# Tuning a nanobody against the toxin RelE

The starting design was a 125-residue nanobody (VHH) directed at the addiction module toxin RelE from Alphaproteobacteria. All structures and effects on binding here came from computational prediction, and none was measured.

Target sequence: MPWRVRFEERAKKDMKRIGSVDRERIARFIRDRIVNRSDPREIGEALAGPFSGYWKYRIGDYRIIAAIEDEVVTVVVVRIGNRREVYR

Starting nanobody: QVQLVESGGGLVQAGGSLRLACIASGRTFGIYAMAWFRQAPGKEREFVAAISWLGGDTYYGESVKGRFTISRDNAKNTVYLQMNRLKPEDTAVYFCAAQKRYSSRVDRPSVYNFWGQGTQVTVSS

Folding the sequences together gives this model.
């Protein structure tokens, strides 16, 4: 089952601050590693505490924070940034 | 598990302003969004505004866009609704709602798991 990807507005802003080479690397990771699976949670880390309910993915120094919308088979990217910025 | 308490309602003349607050308590981790809805007597509950918890994206009903502003203070588990240029048709009970199951349909009452008891806003002409 092909998962869709959607970006929240804050995540779109996050991507604009990232250089084009790294944006392309992140886009390929989402397409090839996250949504090309029966369950996008398989390679993610479930977050706890204040970020409970979100999932984290790592690409070098970057982190993707996402929510999973099962009813519409969509991975929703909420934040993208380095490990210091992405929790702010 | 989550308790929501609204405050700041009251009587105000048309053209005036009010600021509502909603404080979440209890098991507040895992909230994806918070929203304001309103209901006037004899009418369906109407979407007013929502804010995503982590990213801070804001959403507004068409009838309030440009006049109302939703904001949040995540450290205090509080969401606010600043209501400016109030009109008699804004008279309603205003409800705070919290979403603990992710849905992008933030304007639908059915996607909110927890609701406050409401605060009355009355706008006199």
């Amino acid at each position: 089952m092909p998962w869709r990807v959607r970006f929240e507005e804050r995540a779109k802003k996050d991507m604009k601050r990232i250089g084009s080479v790294d944006r392309e690397r992140i886009a390929r990771f989402i397409r090839d590693r996250i949504v090309n699976r029966s369950d996008p949670r398989e390679i993610g880390e479930a977050l706890a505490g204040p970020f409970s309910g979100y999932w984290k993915y790592r690409i070098g120094d970057y982190r993707i924070i996402a929510a999973i919308e099962d009813e519409v088979v969509t991975v929703v990217v909420v934040r993208i940034g380095n490990r210091r910025e992405v929790y702010r | 598990q989550v308790q929501l308490v609204e405050s700041g309602g009251g009587l105000v003349q048309a053209g005036g302003s009010l600021r509502l607050a909603c404080i979440a308590s209890g098991r507040t981790f895992g909230i994806y969004a918070m929203a304001w809805f309103r209901q006037a007597p004899g009418k369906e509950r109407e979407f007013v505004a929502a804010i995503s918890w982590l990213g801070g994206d804001t959403y507004y009903g068409e009838s309030v866009k440009g006049r109302f502003t939703i904001s949040r203070d995540n450290a205090k588990n509080t969401v606010y609704l600043q209501m400016n240029r109030l009109k008699p048709e804004d008279t309603a009970v205003y409800f705070c709602a919290a979403q603990k199951r992710y849905s992008s349909r933030v304007d639908r009452p059915s996607v909110y798991n927890f609701w406050g008891q409401g605060t009355q806003v009355t706008v006199s002409s």

Numbering runs sequentially along each chain, without an antibody scheme, and every substitution was in the nanobody.

All three binding loops reached the target. In CDR1, F29 lay against target G49 and P50, while Y32 rested on target G53 and Y54 and hydrogen-bonded to the G53 backbone. In CDR2, L54 occupied a largely hydrophobic patch formed by target F51, Y54, I65, V78 and R79. Binder G55 and D57 hydrogen-bonded around target R10, with D57 close to the like-charged target E8. In CDR3, Y102 lay across target A67, E69 and V76 and hydrogen-bonded to R6 and E8, while binder S104 hydrogen-bonded to target E69.

## Step 1

For the variant with G30N, S52H, L54F and S103G, predicted affinity declined sharply. The model could not place it reliably on the target. Binder G30, S52 and S103 had only grazed the surface, whereas L54 had sat in the hydrophobic patch. A rigid phenyl ring may have fitted poorly there, but no substitution could be singled out. The starting design remained the current lead.

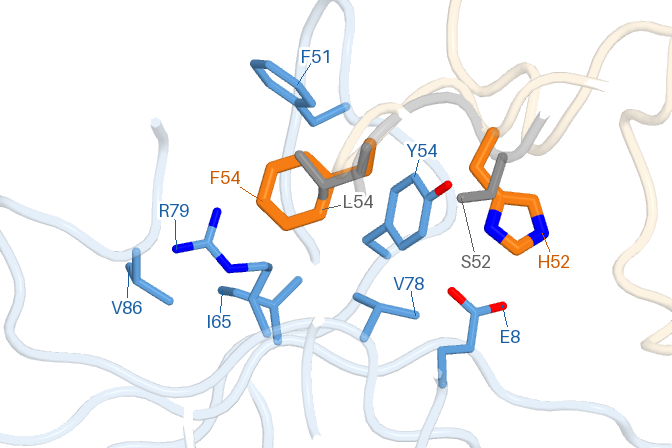
L54F and S52H near target E8, F51, Y54 and I65, with old side chains in gray, new ones in orange and target residues in blue. Here and below, any dashes link polar atoms that lie close in one sampled model; some don't hold up in repeat predictions, and the text doesn't count them.

## Step 2

G55F, S103K and S104F together greatly weakened predicted binding. Binder G55 had offered a backbone hydrogen bond to target R10, and S103 and S104 had sat by target E69. All three small residues became large ones, and no dependable pose emerged to show what the new side chains did. The set was dropped.

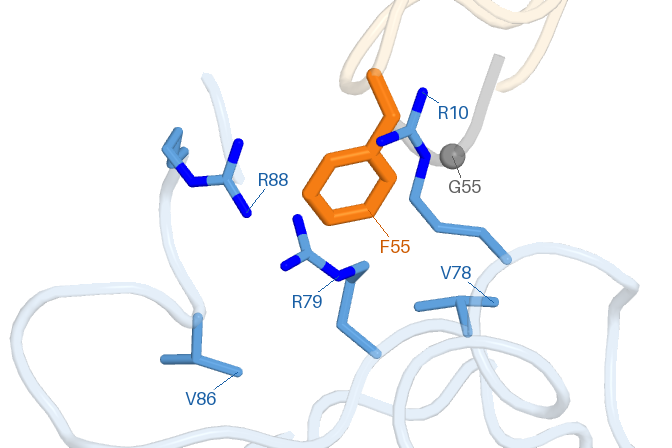
G55F beside target R10, V78, R79 and R88.

## Step 3

What G30I did to modelled binding was weaken it severely. This CDR1 glycine had only brushed target G49, P50 and S52, so its contacts did not explain why the pose became uncertain. A β-branched residue may have restricted the loop in this background. The current lead stayed.

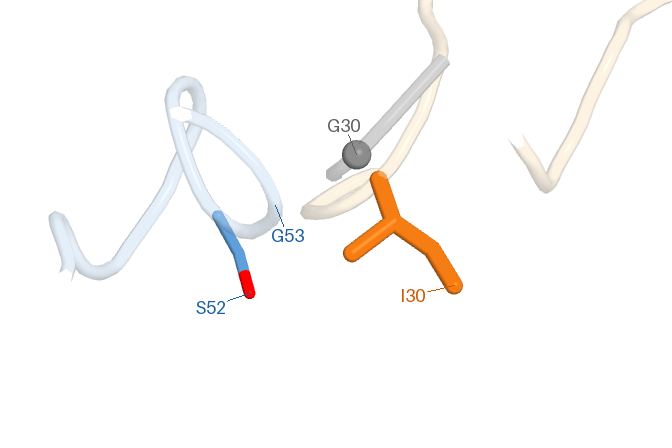
G30I next to target S52 and G53.

## Step 4

For the variant with G30I, S52R, S103K and S104F, predicted affinity improved. Binder I30 now packed against target S52. Where serines had barely reached the target, R52 in CDR2 formed a salt bridge with target E8, and K103 in CDR3 formed one with target E71. Binder F104 gave up the serine's side-chain hydrogen bond to target E69, kept the backbone one, and spread over target R6, E8 and V76. Meanwhile, binder F29 left target G49 and P50, and L54 left target R79.

Positive charges plausibly suited this glutamate-rich surface. Three of these substitutions had appeared in the much weaker variants of steps 2 and 3, so context evidently mattered. S52R was the only newcomer, but it was not tested alone. All four were carried forward as the current lead.

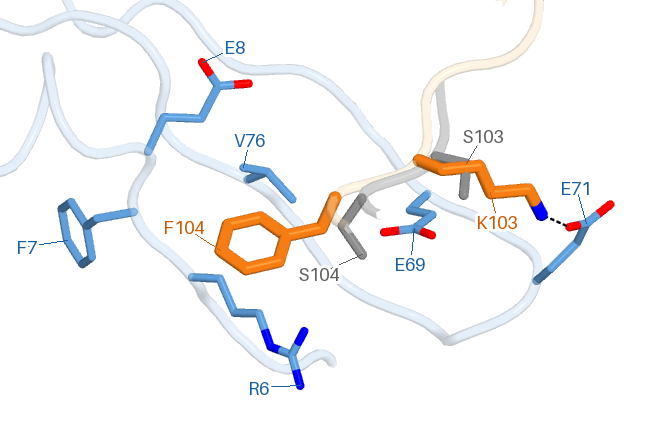
S104F and S103K among target R6, E8, E69, E71 and V76.

## Step 5

I30Q, Y32N, R52M and Y102K were predicted to weaken binding drastically, and the complex could not be modelled with confidence. The set removed binder I30 from target S52, the Y32 ring from target G53 and Y54, the R52 charge from target E8, and the Y102 ring from target A67 and V76. Any of these losses could have mattered, and the lead was kept.

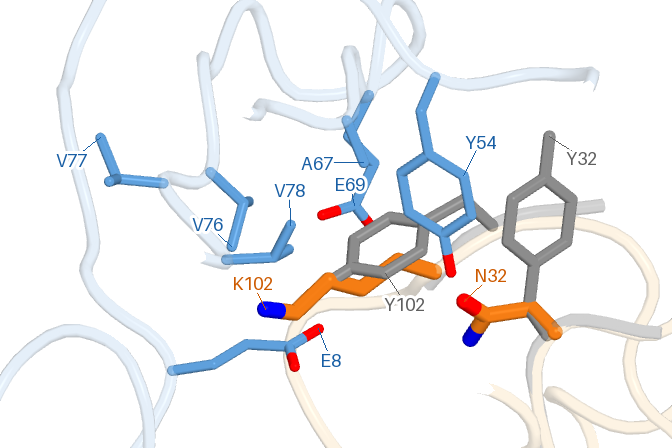
Y102K and Y32N, overlaid on the earlier design's pose, near target E8, Y54, A67 and V76.

## Step 6

The computed effect of D57S, K103I and F104P was to weaken binding greatly. No convincing pose was found. Binder D57 had contacted target R10, and isoleucine could not replace the K103 salt bridge to target E71. Proline at 104 lacked both the aromatic surface and the backbone NH, a likely donor to target E69. The CDR3 changes were thus reasonable suspects, and nothing was adopted.

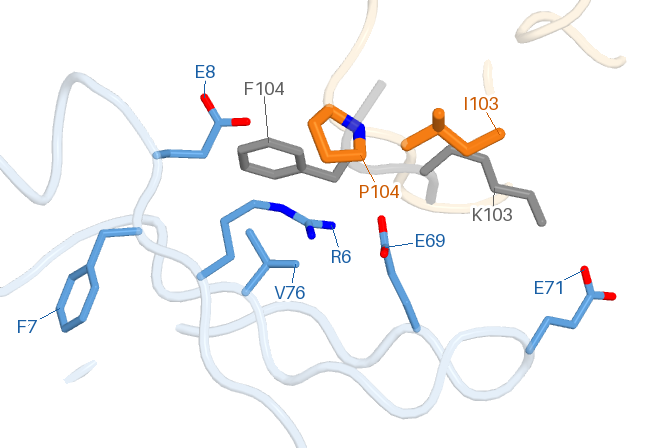
F104P and K103I facing target R6, E8, E69 and E71.

## Step 7

For the R52D variant, predicted affinity fell steeply. Binder R52 had lain along target E8 and paired with its charge. Aspartate was shorter and negative, presumably turning attraction into repulsion in a loop that already carried D57. The placement was unreliable, but this single substitution supported keeping the arginine.

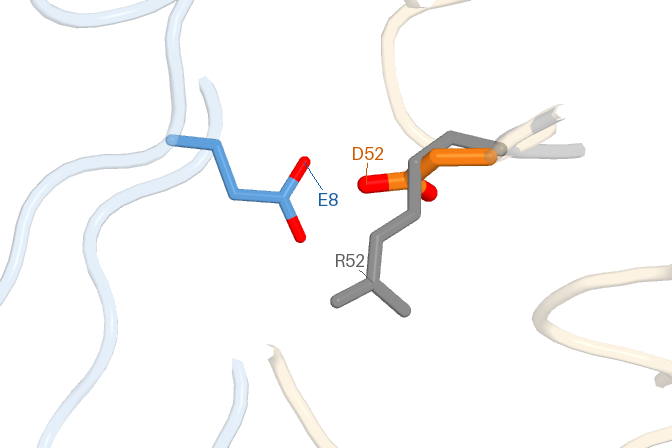
R52D, overlaid on the earlier design's pose, opposite target E8.

## Step 8

I30L, L54M and Y102W weakened modelled binding by a wide margin. All three kept a hydrophobic or aromatic character, yet the binding mode became unclear. Binder I30 had touched target S52, and L54 had rested on target F51 and Y54. Tryptophan at 102 added bulk by target A67 and V76 and removed the hydroxyl available to E8. Shape may have mattered as much as chemical class, and the lead stood.

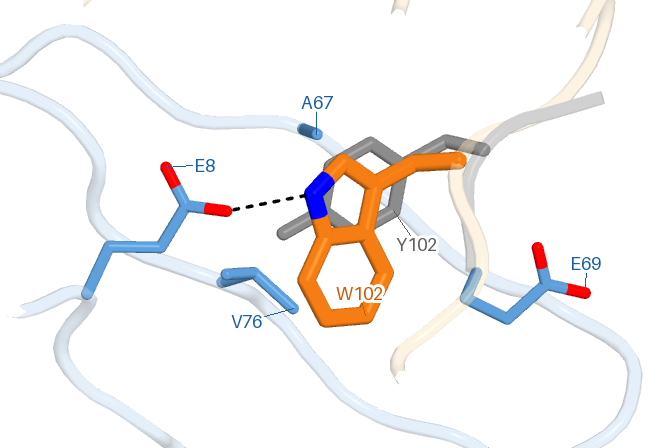
Y102W near target E8, A67, E69 and V76.

## Step 9

What D57L did to predicted binding was leave it about as it was. The CDR2 aspartate had packed against target R10 and hydrogen-bonded to its backbone, while sitting near the negative target E8. Leucine lost those contacts, removed the like-charge pairing and packed against target E9. Gains and losses may have cancelled, and D57 was retained.

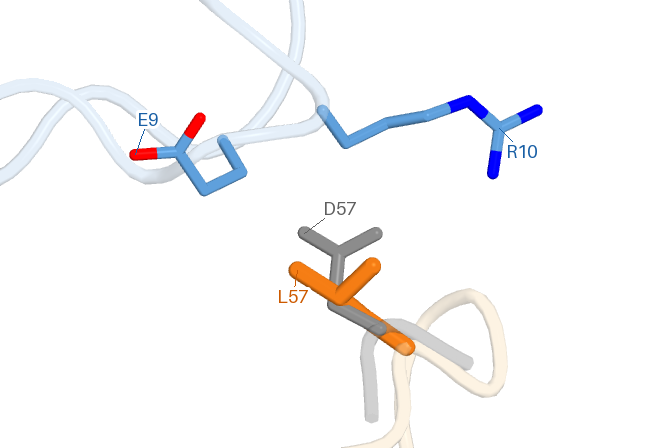
D57L alongside target E9 and R10.

## Step 10

For the variant with G55E, D57Y and K103Y, computed affinity dropped heavily, with no trustworthy pose. Binder G55 and D57 had both hydrogen-bonded to target R10. Glutamate at 55 may have brought charge too near the hydrophobic patch, while tyrosine at 103 gave up the salt bridge to target E71. The effects could not be separated, and the set was discarded.

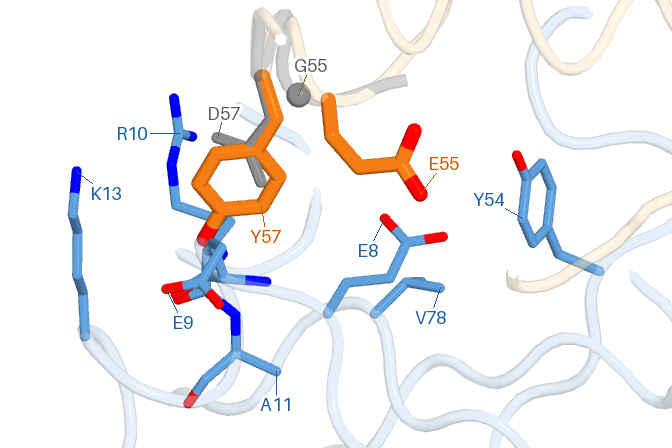
D57Y and G55E, overlaid on the earlier design's pose, near target E8, R10, Y54 and V78.

## Step 11

Y32R, L54K and K103L strongly weakened predicted binding. Binder Y32 and L54, which had lain against the aromatic region around target F51 and Y54, became charged, while K103 lost the charge that had paired with target E71. The chemistry looked mismatched at both sites, although the pose was too uncertain to confirm it. The current lead was unchanged.

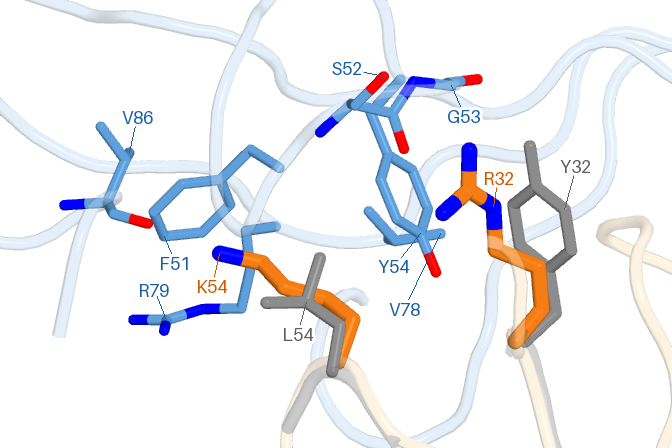
L54K and Y32R, overlaid on the earlier design's pose, by target F51, G53 and Y54.

## Step 12

What G55F did to predicted binding was strengthen it greatly. The backbone hydrogen bond from this CDR2 position to target R10 survived, and the new ring packed against target R10, F51, R79 and R88. It probably filled space that glycine had left empty, as aromatic rings sit well against both other rings and arginine side chains.

G55F had also been in the much weaker variant of step 2, which lacked binder I30 and R52. Here it was the only change and could take the credit. This variant became the current lead.

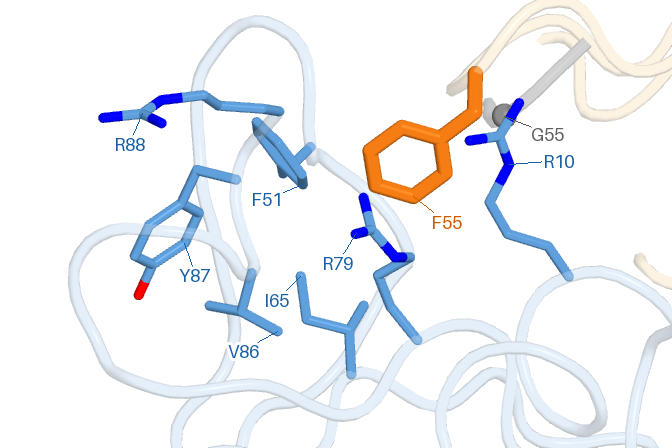
G55F among target R10, F51, R79 and R88.

## Step 13

For the variant with Y32F, R101K and F104Y, predicted affinity held roughly steady. Binder F32 still packed on target G53 and Y54 but lost the hydrogen bond to the G53 backbone. In CDR3, K101 preserved the salt bridge that R101 had made with target E71. Binder Y104 kept most of the phenylalanine's packing and added a hydrogen bond to the target F7 backbone. Preserving the rings and the charge seemed sufficient, though offsetting effects were possible. The lead was not replaced.

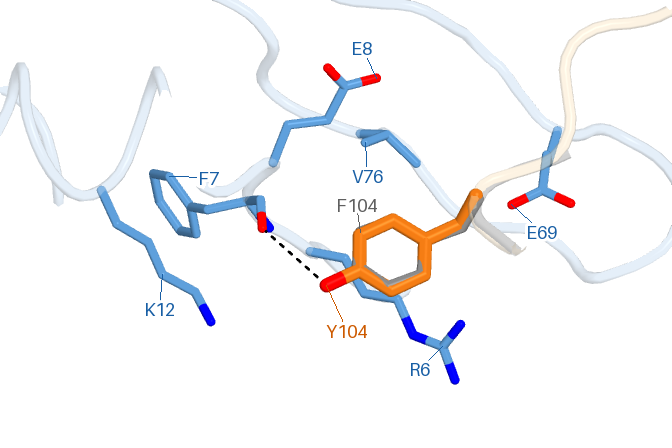
F104Y beside target R6, F7, E8, E69 and V76.

## Step 14

F55E, Y102F and K103Y were predicted to weaken binding severely, leaving the nanobody without a well-defined position. Glutamate removed the binder F55 ring, and the nearby target arginines apparently did not rescue the variant. The set also removed the binder Y102 hydroxyl facing target E8 and the K103 charge facing target E71. None of it was carried forward.

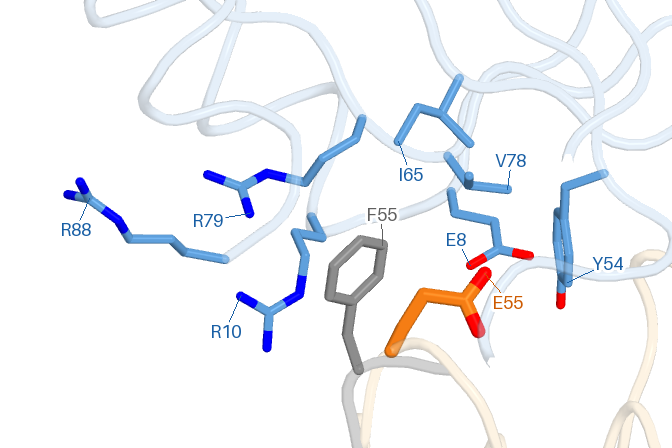
F55E, overlaid on the earlier design's pose, near target R10, I65, R79 and R88.

## Step 15

The modelled effect of L54V, K100S and R108P was to strengthen binding. Binder V54 touched target F51 and Y54, as leucine had. The larger change was next door, where binder F55 lost its contacts with target R10 and R88 and gained target Y54, I65 and Y87.

The smaller valine may have let that ring settle into the hydrophobic patch. CDR3 positions 100 and 108 made no stable target contact before or after, but could have influenced loop shape, so the credit remained shared. All three entered the current lead.

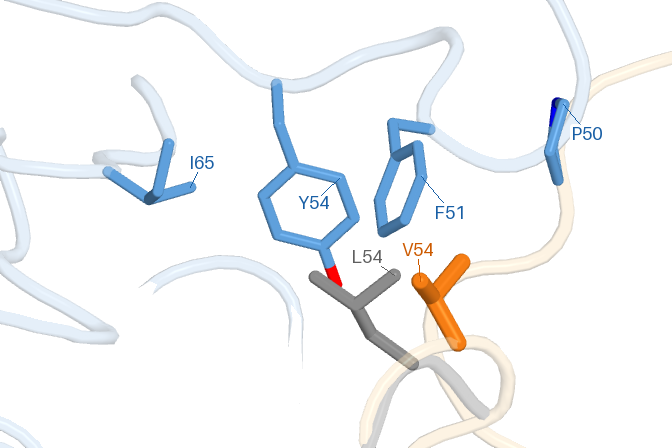
L54V against target P50, F51, Y54 and I65.

## Step 16

For the variant with Y59R, Y102S and K103R, predicted affinity declined sharply, and no reliable complex emerged. Binder Y59 had only skimmed target E8, and arginine at 103 kept a charge suited to target E71. Serine at 102 removed the ring lying on target A67, E69 and V76, making it the likeliest cause, though an unproven one. The lead stayed.

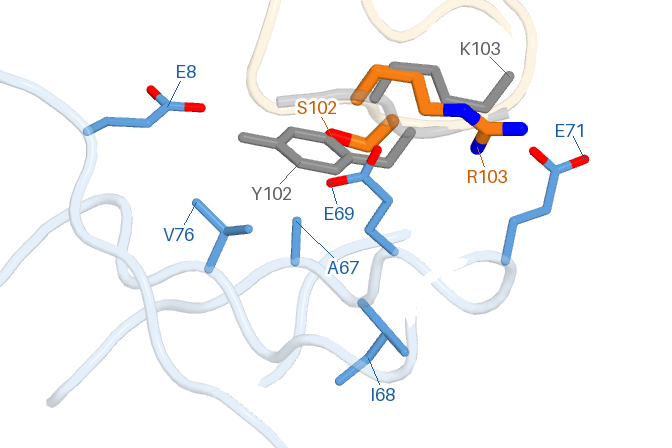
Y102S and K103R, overlaid on the earlier design's pose, near target E8, A67, E69 and E71.

## Step 17

F55I weakened predicted binding. Isoleucine touched target R10, V78 and R79, but lost the ring's contacts with target F51, Y54, I65 and Y87 and the backbone hydrogen bond to R79. Binder D57 also lost a salt bridge to target R79. New packing by binder R52, V54 and D57 did not compensate. The patch seemed to need the reach and flat face of a ring, so F55 was kept.

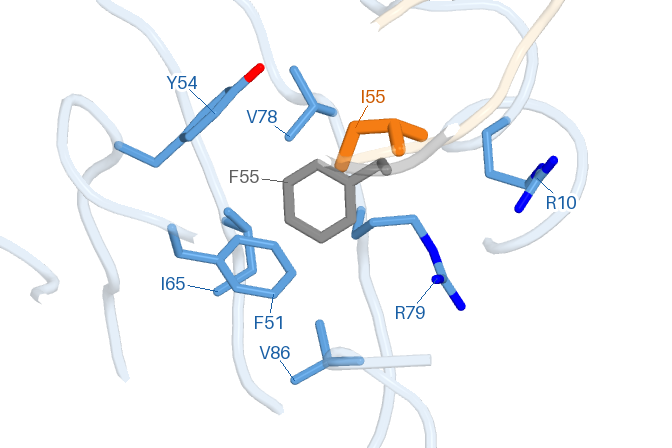
F55I among target R10, F51, Y54, I65, V78 and R79.

## The final design and what the target favored

The best design was the lead from step 15, carrying G30I, S52R, L54V, G55F, K100S, S103K, S104F and R108P. Its interface was modelled confidently, and its predicted binding was far stronger than that of the starting design.

Final nanobody: QVQLVESGGGLVQAGGSLRLACIASGRTFIIYAMAWFRQAPGKEREFVAAIRWVFGDTYYGESVKGRFTISRDNAKNTVYLQMNRLKPEDTAVYFCAAQSRYKFRVDPPSVYNFWGQGTQVTVSS

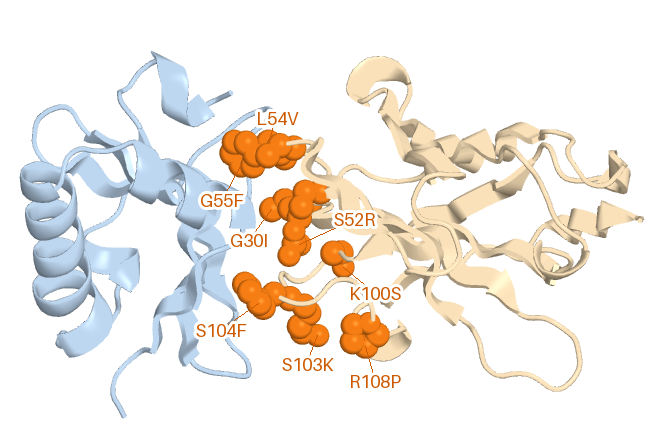
The whole final complex, with the target in pale blue, the nanobody in pale orange and side chains that differ from the start as orange spheres.

The predictions favored an aromatic ring at binder 55, seated among target F51, Y54, I65, V78, R79 and Y87, with a compact hydrophobic neighbor at binder 54. They also favored positive charges facing the target's glutamates, with binder R52 at E8 and K103 at E71. The evidence was most direct for F55 and R52, each tested by single substitution.

Further rings completed the interface. Binder 32 lay on target G53 and Y54, and binder 104 on target R6, E8 and V76, with phenylalanine and tyrosine both appearing acceptable at each. Binder Y102 covered target A67, E69 and V76, and every variant replacing it had much weaker predicted binding, although all carried other changes. Binder 57 tolerated leucine when tested, and I30 was acceptable only in combination.

The predictions argued against a negative charge at binder 52 and against replacing the ring at 55. Less directly, they disfavored charges at binder 32, 54 or 55, uncharged replacements for K103 and proline at 104. They also showed that a substitution's value could depend on the residues around it.